The target is a DUF6988 family protein from Achromobacter: MKTAEQWIVRSAEILHGIVAAKSPRTALPGAMFMLAVQYQHGISLLCRNGLYAGAFALLRPLTEAMFRGAWLRYAASDQELRGIADGKKFPDRGRIDRDLLKAKPRYAMLREYLDRIYDDVLHDFSHGGHQQMWSRIQDGIIGEAHQVGNVKNLIHASCTLGYICSVEIATSCSSPAHAQRLQDLFRSLFPKPEDLDRLAEKTVENP

The starting binder is a nanobody, numbered sequentially along its chain: EVQLVESGGGLVQAGGSLRLSCVASGINSGLFLMAWYRQPPGNERDWVATISRGRTSYADSVKGRFTVSRDNAKNTLYLQMNSLEPEDTATYYCWDIIWEIWGQGTLVTVSS

Co-folded model of the target and the binder:
């Protein structure tokens, strides 16, 4: 929670120093990545206020904005980018994913990772309605530890995506110094993977 | 200053086993989205395996023979390669997907 808040505040300061893009080629990817960053901020805010179902609901729009931004930056032709600027619709997910697999394979791997995270979180909230009710009745037995682990995973995943999108904004605006500052900040703030794995183990072993 | 260093490559006979290591330095990451790639001589890099939060995915050509694992306390990614075939001959690279950093590679040669 505190680490995510520090990321939000300090990364926003770094991004604020980046000069607004002046052409559709630079402005449109930046706008989509900034939208994704706003969803990441929304997830953290909702989680801090205990509104976890609302926070979860923002993960899909975050992912959509991020992949649309990446498609605009790495795969869209000048004609396609101009069409989007003029109000044409984005291609569907299948087309975006195929184009990105060719142009920037990183995003194919991110899609697989995000689909797994989404399925894990959706499964918990879909079945956790019953489990959450039992947890409230029998407080401290199982459901709260499960929910805490999933909330930390959601926050960590969203901050990671916010980081990726922030660096994309900086590099698409030709700001490598800002990109480096974002990388250094993210590296300094986020917990080691074993802390996340240990939390998942506690969720399974709860009371 | 972030670096990935692979080791454990070498010459092995067909049917043999090797374990590759990839040690990350300069990273204190809460991120564990890592991959192994390989580059056969004269060819492009091919995806081998991915690990994220204890879930793994494998290329069809290595399923059942290769196992990726991670020791987060040591910042080390492993690739256990069993039942090696001459077609597995390649330089093997680890890749941190989040940081977009490649290691230098370690050569695996499988003789018939």
């Amino acid at each position: 929670m505190k680490t995510a808040e520090q990321w939000i505040v300090r990364s926003a300061e770094i991004l604020h120093g980046i000069v607004a893009a002046k052409s559709p080629r630079t402005a449109l990817p930046g706008a989509m990545f900034m939208l994704a960053v706003q969803y990441q901020h929304g997830i953290s805010l909702l989680c801090r206020n205990g509104l976890y179902a609302g926070a979860f609901a923002l993960l899909r729009p975050l992912t959509e904005a991020m992949f649309r931004g990446a498609w605009l930056r790495y795969a869209a032709s000048d004609q396609e980018l101009r069409g989007i600027a003029d109000g044409k619709k984005f291609p569907d997910r299948g087309r975006i994913d195929r184009d990105l697999l060719k142009a920037k394979p990183r995003y194919a791997m991110l899609r697989e990772y995000l689909d797994r995270i989404y399925d894990d979180v959706l499964h918990d909230f879909s079945h956790g309605g019953h489990q959450q009710m039992w947890s409230r009745i029998q407080d401290g037995i199982i459901g709260e530890a499960h929910q805490v682990g999933n909330v930390k995973n959601l926050i960590h995943a969203s901050c990671t995506l916010g980081y990726i999108c922030s660096v994309e904004i900086a590099t698409s605006c030709s700001s490598p110094a800002h990109a480096q500052r974002l990388q250094d900040l993210f590296r300094s703030l986020f917990p080691k993977p074993e802390d996340l794995d240990r939390l998942a183990e506690k969720t399974v072993e709860n009371p | 200053e972030v670096q990935l260093v692979e080791s454990g490559g070498g010459l092995v006979q067909a049917g043999g086993s090797l374990r590759l290591s990839c040690v990350a330095s300069g990273i204190n990451s809460g991120l564990f989205l890592m991959a192994w790639y390989r580059q056969p001589p004269g060819n492009e890099r091919d995806w081998v395996a991915t690990i994220s939060r204890g879930r793994t995915s494998y290329a069809d050509s290595v399923k059942g023979r290769f196992t990726v694992s991670r020791d987060n306390a040591k910042n080390t990614l492993y690739l256990q390669m069993n039942s090696l075939e001459p077609e597995d001959t390649a330089t093997y690279y680890c890749w941190d997907i989040i940081w977009e950093i490649w290691g230098q590679g370690t050569l695996v040669t499988v003789s018939s």

All structures and changes in binding described here are computed, not measured.

Problem: The starting nanobody is our first reference. Its S29, in CDR1, grazes target F190, P191 and K192, while I97, in CDR3, packs against target M109 and L110 and hydrogen-bonds to R106 through the backbone. What do S29F and I97V do?

Solution: Predicted binding is essentially unchanged, so the reference stays. F29 reaches target F186 and L196, and V97 keeps the old contacts. The pose shifts and binder W47 leaves target M109, perhaps offsetting the new packing.

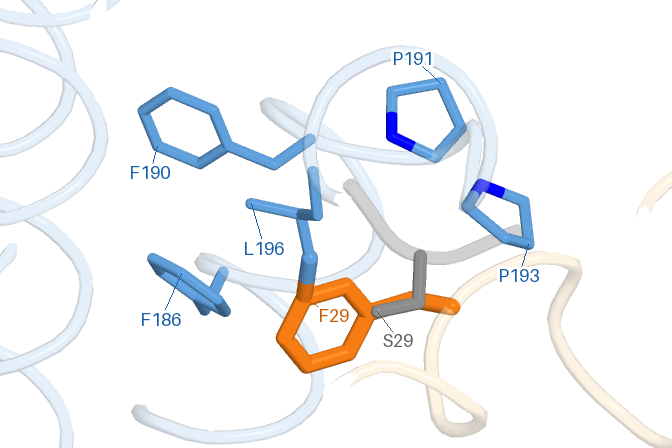
S29F near target F186 and L196, with the old side chain gray, the new one orange and target residues blue. The close-ups each come from a single predicted structure, whose polar contacts are dashed; the text goes by what most predictions agree on, which may be fewer bonds.

Problem: In CDR3, W99 lies against target Y163, Q183, F186 and R187. What happens when W99F accompanies I97V, beside target M109 and L110?

Solution: The modelled interface improves greatly, and this candidate becomes the reference. Both residues keep their partners, so the contacts alone do not explain the gain. The smaller ring may fit more comfortably, though W99F is not tested alone.

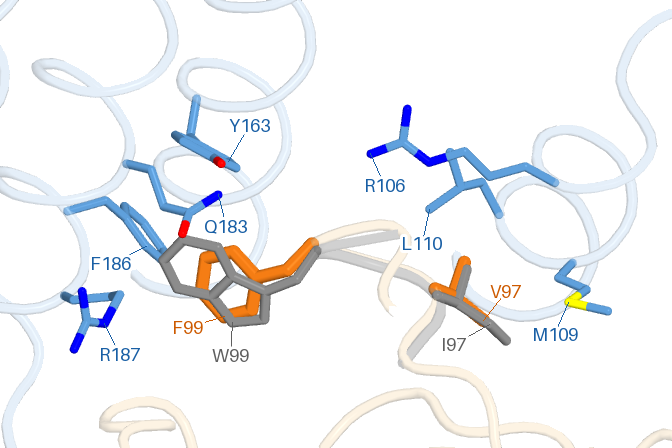
W99F and I97V with target R106, M109, L110, Y163 and F186.

Problem: F32 in CDR1 packs against target Y113 and H156, and R55 in CDR2 sits close to the like-charged target R116. How do F32D and R55Y fare?

Solution: The candidate is predicted to bind better, and both substitutions are kept. D32 hydrogen-bonds to target Y113, Y55 packs against E112 and R116, and binder L33 gains target M109 and L110. The hydrogen bond and relief from repulsion could each contribute.

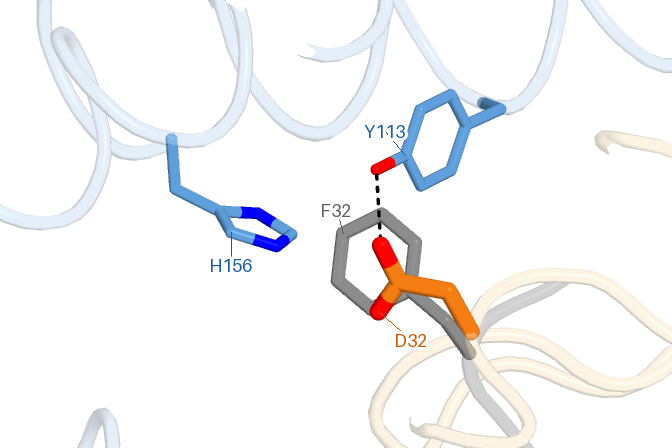
F32D with target Y113 and H156.

Problem: Binder Y55 now rests on target E112 and R116. What does Y55T do?

Solution: It is expected to reduce affinity sharply and is dropped. T55 only brushes R116. Threonine is also uncharged, so avoiding repulsion seems insufficient: the ring's reach and broad surface probably matter.

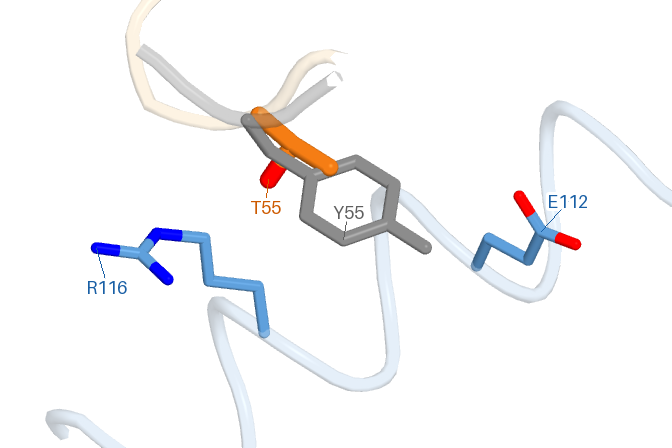
Y55T with target E112 and R116.

Problem: In CDR3, I98 packs against target T160 and Y163, with a backbone hydrogen bond to R106. What follows from combining I98D with Y55K, beside target E112 and R116?

Solution: The modelled interface deteriorates severely, and the reference stands. No reliable pose emerges, so explanations are tentative. Lysine could restore repulsion with R116, and aspartate would bring charge into largely nonpolar surroundings.

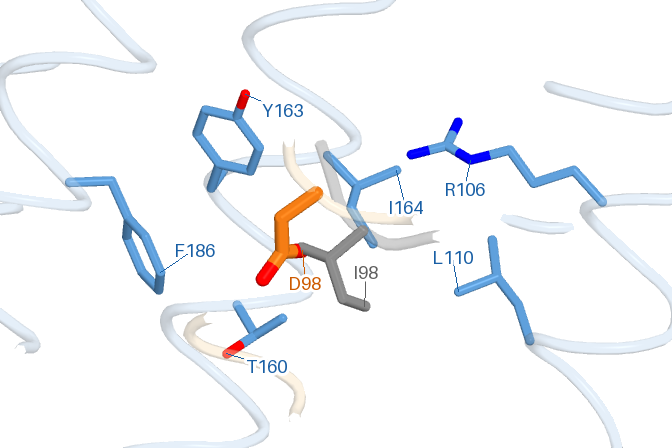
I98D laid onto the earlier design's pose, with target L110, T160, Y163 and I164.

Problem: T50 in CDR2 makes glancing contact with target M109, as I101 in CDR3 does with target Q183. How do T50I and I101T affect binding?

Solution: This candidate is predicted to bind much worse and is set aside. I50 packs against M109, but T101 has no lasting target contact, and binder L33 loses target M109 and L110. One contact may come at its neighbor's expense, though neither substitution is isolated.

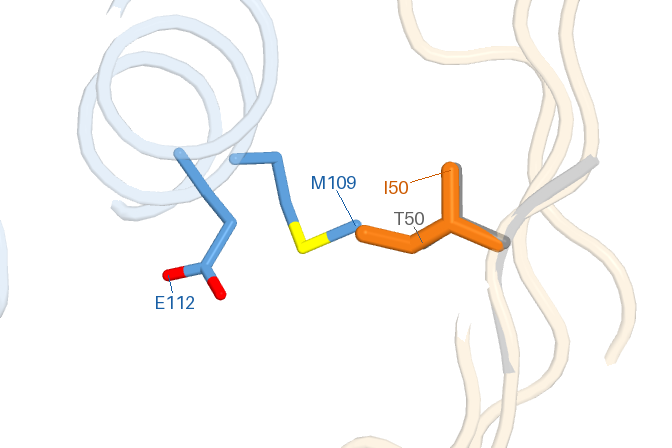
T50I with target M109 and E112, the old binder laid onto the new pose.

Problem: Return to binder I98, against target T160 and Y163. What does I98M do alone?

Solution: A large drop in affinity is expected, so isoleucine stays. M98 keeps the backbone bond to target R106 and touches L110, Y113 and T160, but loses Y163. Both side chains are hydrophobic, which suggests that isoleucine's branched shape matters.

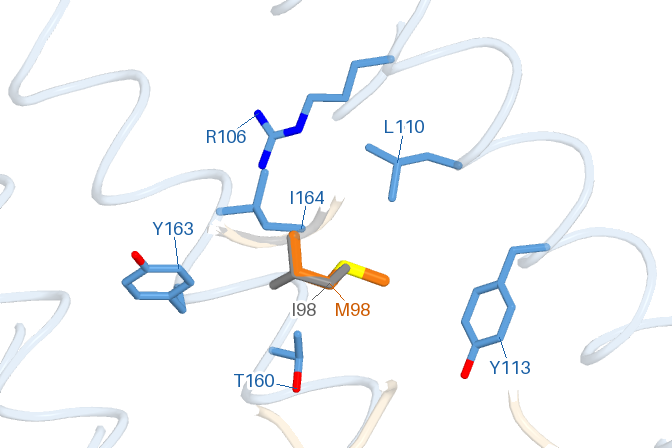
I98M with target L110, Y113, T160 and Y163.

Problem: S57 in CDR2 has no persistent target contact. What if S57G is paired with I98F, at the site beside target T160 and Y163?

Solution: The modelled interface deteriorates markedly, and neither is kept. G57 also makes no steady contact. F98 touches target L110, Y113, T160 and I164 but, like methionine, misses Y163. A wider spread of contacts may not make up for altered fit.

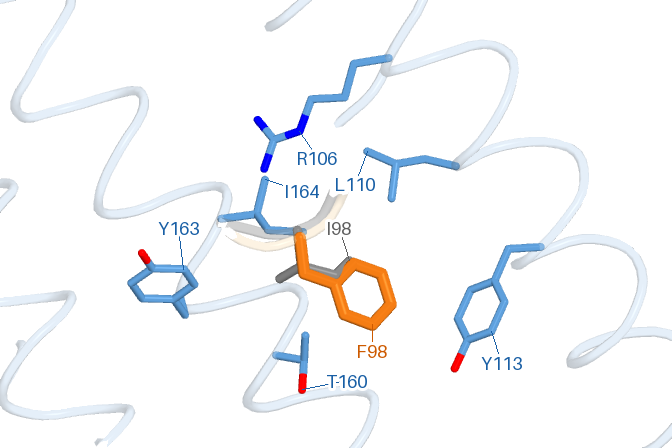
I98F with target L110, Y113, T160, Y163 and I164.

Problem: G30 in CDR1 skims target K192 and P193. What comes of G30F?

Solution: The substitution is expected to enhance affinity and joins the reference. F30 only grazes target R187 and P193, so its contacts offer little explanation. Replacing glycine might restrain the loop.

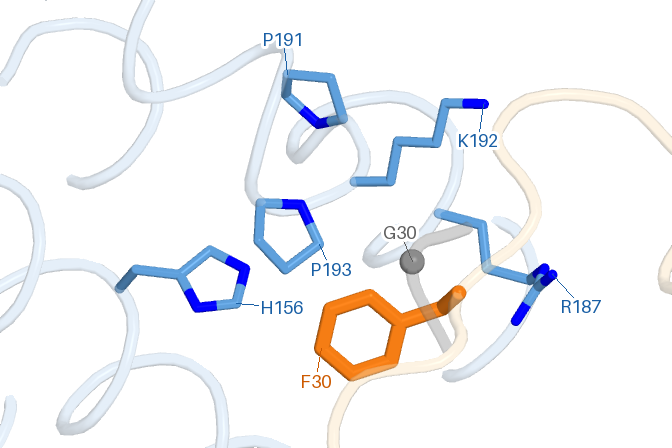
G30F with target R187, P191, K192 and P193.

Problem: S52 in CDR2 lightly touches target Y113, and binder F99 lies against target Y163, Q183, F186 and R187. How do S52H and F99I compare?

Solution: The candidate is predicted to bind worse, leaving the reference in place. H52 packs against target Y113 and R116, but binder Y55 loses target E112. I99 gains a backbone hydrogen bond to Q183 and loses F186, which both aromatic residues reached. Either loss could contribute.

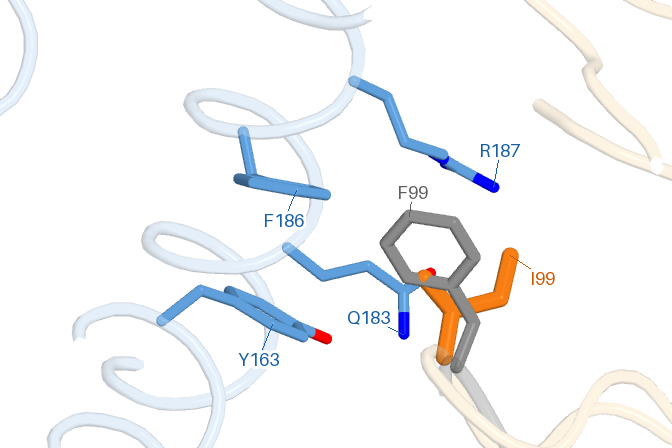
F99I with target Y163, Q183, F186 and R187.

Problem: N28 in CDR1 brushes target R187 and P191, while binder I98 now contacts target T160, Y163 and I164. What do N28S and I98L do?

Solution: Together they are expected to reduce affinity greatly, and both are discarded. S28 grazes target K192 and D195. L98 keeps the backbone bond to R106 but packs only against T160. Even an isomer of isoleucine loses Y163, again suggesting shape matters, though N28S may share responsibility.

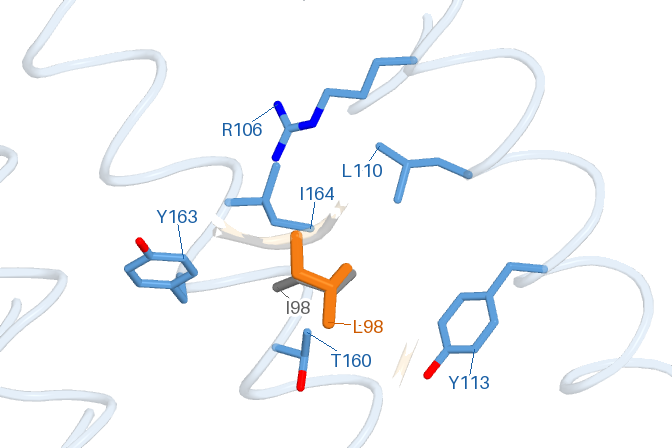
I98L with target T160, Y163 and I164.

Problem: Binder N28 remains at the edge of target R187 and P191, and S57 has no steady partner. What about N28G with S57R?

Solution: The modelled interface improves, giving a new reference. G28 makes a backbone hydrogen bond to target R187, and R57 forms a salt bridge with target E112. In the shifted pose, binder F30 packs against target P191 and L196, and binder R53 pairs with target D195. Glycine's flexibility and arginine's complementary charge may both help.

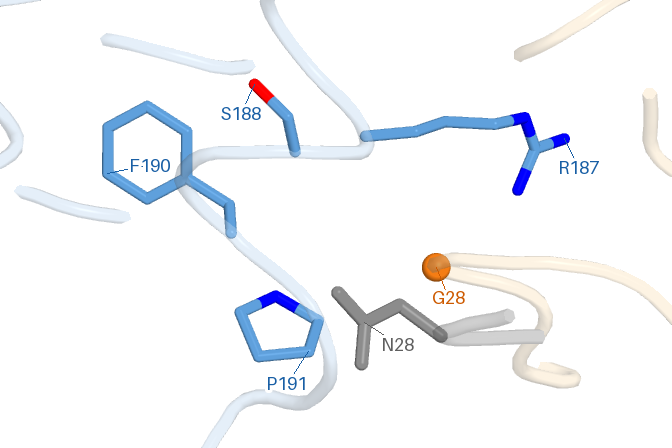
N28G with target R187, S188, F190 and P191.

Problem: Binder G28 bonds to target R187, and E100 in CDR3 forms a salt bridge with target R106. What is the effect of G28D and E100K?

Solution: The candidate is predicted to bind far worse and is not adopted. D28 packs against target P191 and K192 without the R187 bond, and K100 puts positive charge beside R106. The pose shifts, breaking binder R53's bridge to target D195. Charge reversal is a plausible cost, but it is not isolated.

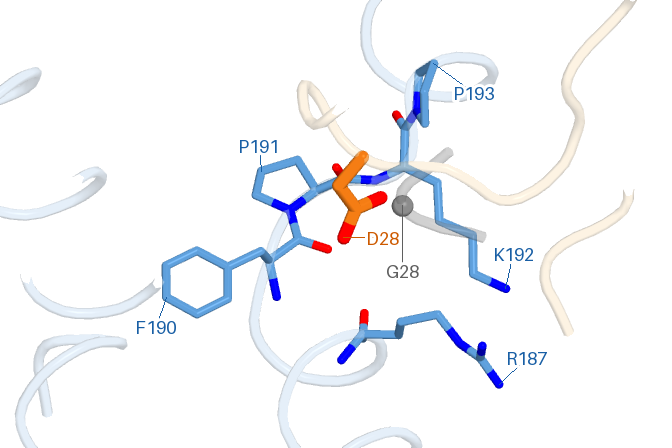
G28D with target R187, P191 and K192, the old binder laid onto the new pose.

Problem: What if G28D, beside target R187, comes instead with R57I, where the binder pairs with target E112?

Solution: The modelled interface deteriorates substantially, so the reference holds. D28 again lacks the R187 bond. I57 packs against target E112, V204, N206 and P207 but cannot form a salt bridge. New contacts with the target's tail apparently do not compensate.

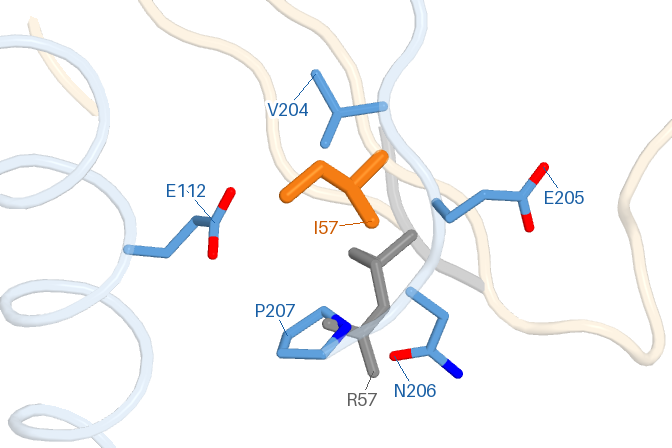
R57I with target E112, V204, N206 and P207.

Problem: In CDR1, D32 hydrogen-bonds to target Y113 and touches L196, while L33 packs against target M109 and Y113. What do D32S and L33I bring?

Solution: Much weaker binding is predicted, and the reference is retained. S32 merely brushes target D197, and I33 keeps only Y113. The pose shifts, and binder F30, W47 and R53 lose contacts. The original pair may help seat the whole nanobody.

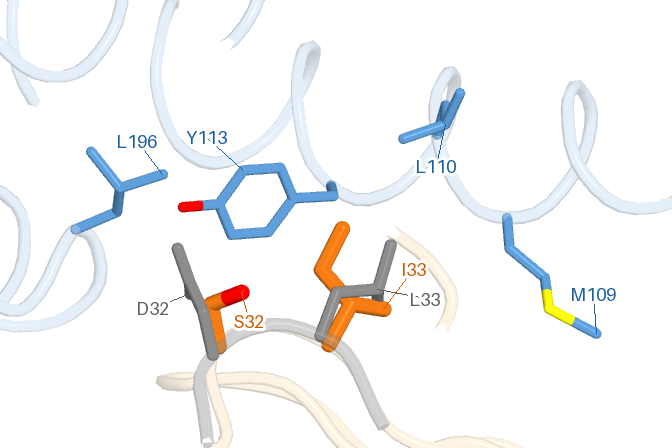
L33I and D32S with target M109, L110, Y113 and L196.

The best design overall carries N28G, G30F, F32D, R55Y, S57R, I97V and W99F. Its modelled interface is confident, and it is predicted to bind far better than the start: EVQLVESGGGLVQAGGSLRLSCVASGIGSFLDLMAWYRQPPGNERDWVATISRGYTRYADSVKGRFTVSRDNAKNTLYLQMNSLEPEDTATYYCWDVIFEIWGQGTLVTVSS

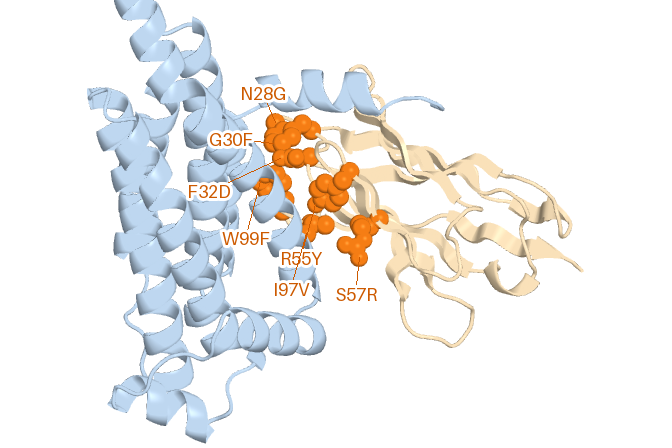
The final complex, with the target pale blue, the binder pale orange and side chains that differ from the start as orange spheres.

For this target, the predictions favor a closely fitted hydrophobic CDR3: V97 against target M109 and L110, I98 against T160, Y163 and I164, and an aromatic F99 against Y163 and F186. Target R106 takes backbone hydrogen bonds from binder 97 and 98 and a salt bridge from binder E100.

In CDR2, they favor tyrosine at 55 across target E112 and R116, with arginines at 57 and 53 pairing with target E112 and D195. In CDR1, they favor G28 bonding to target R187, F30 against target P191 and L196, D32 bonding to target Y113, and L33 against target M109. Several of these preferences rest on paired substitutions and are less certain individually.

The predictions argue against replacing binder I98, shrinking Y55, putting aspartate at binder 28, placing positive charge beside target R106 or R116, and adding contacts at the cost of existing fit.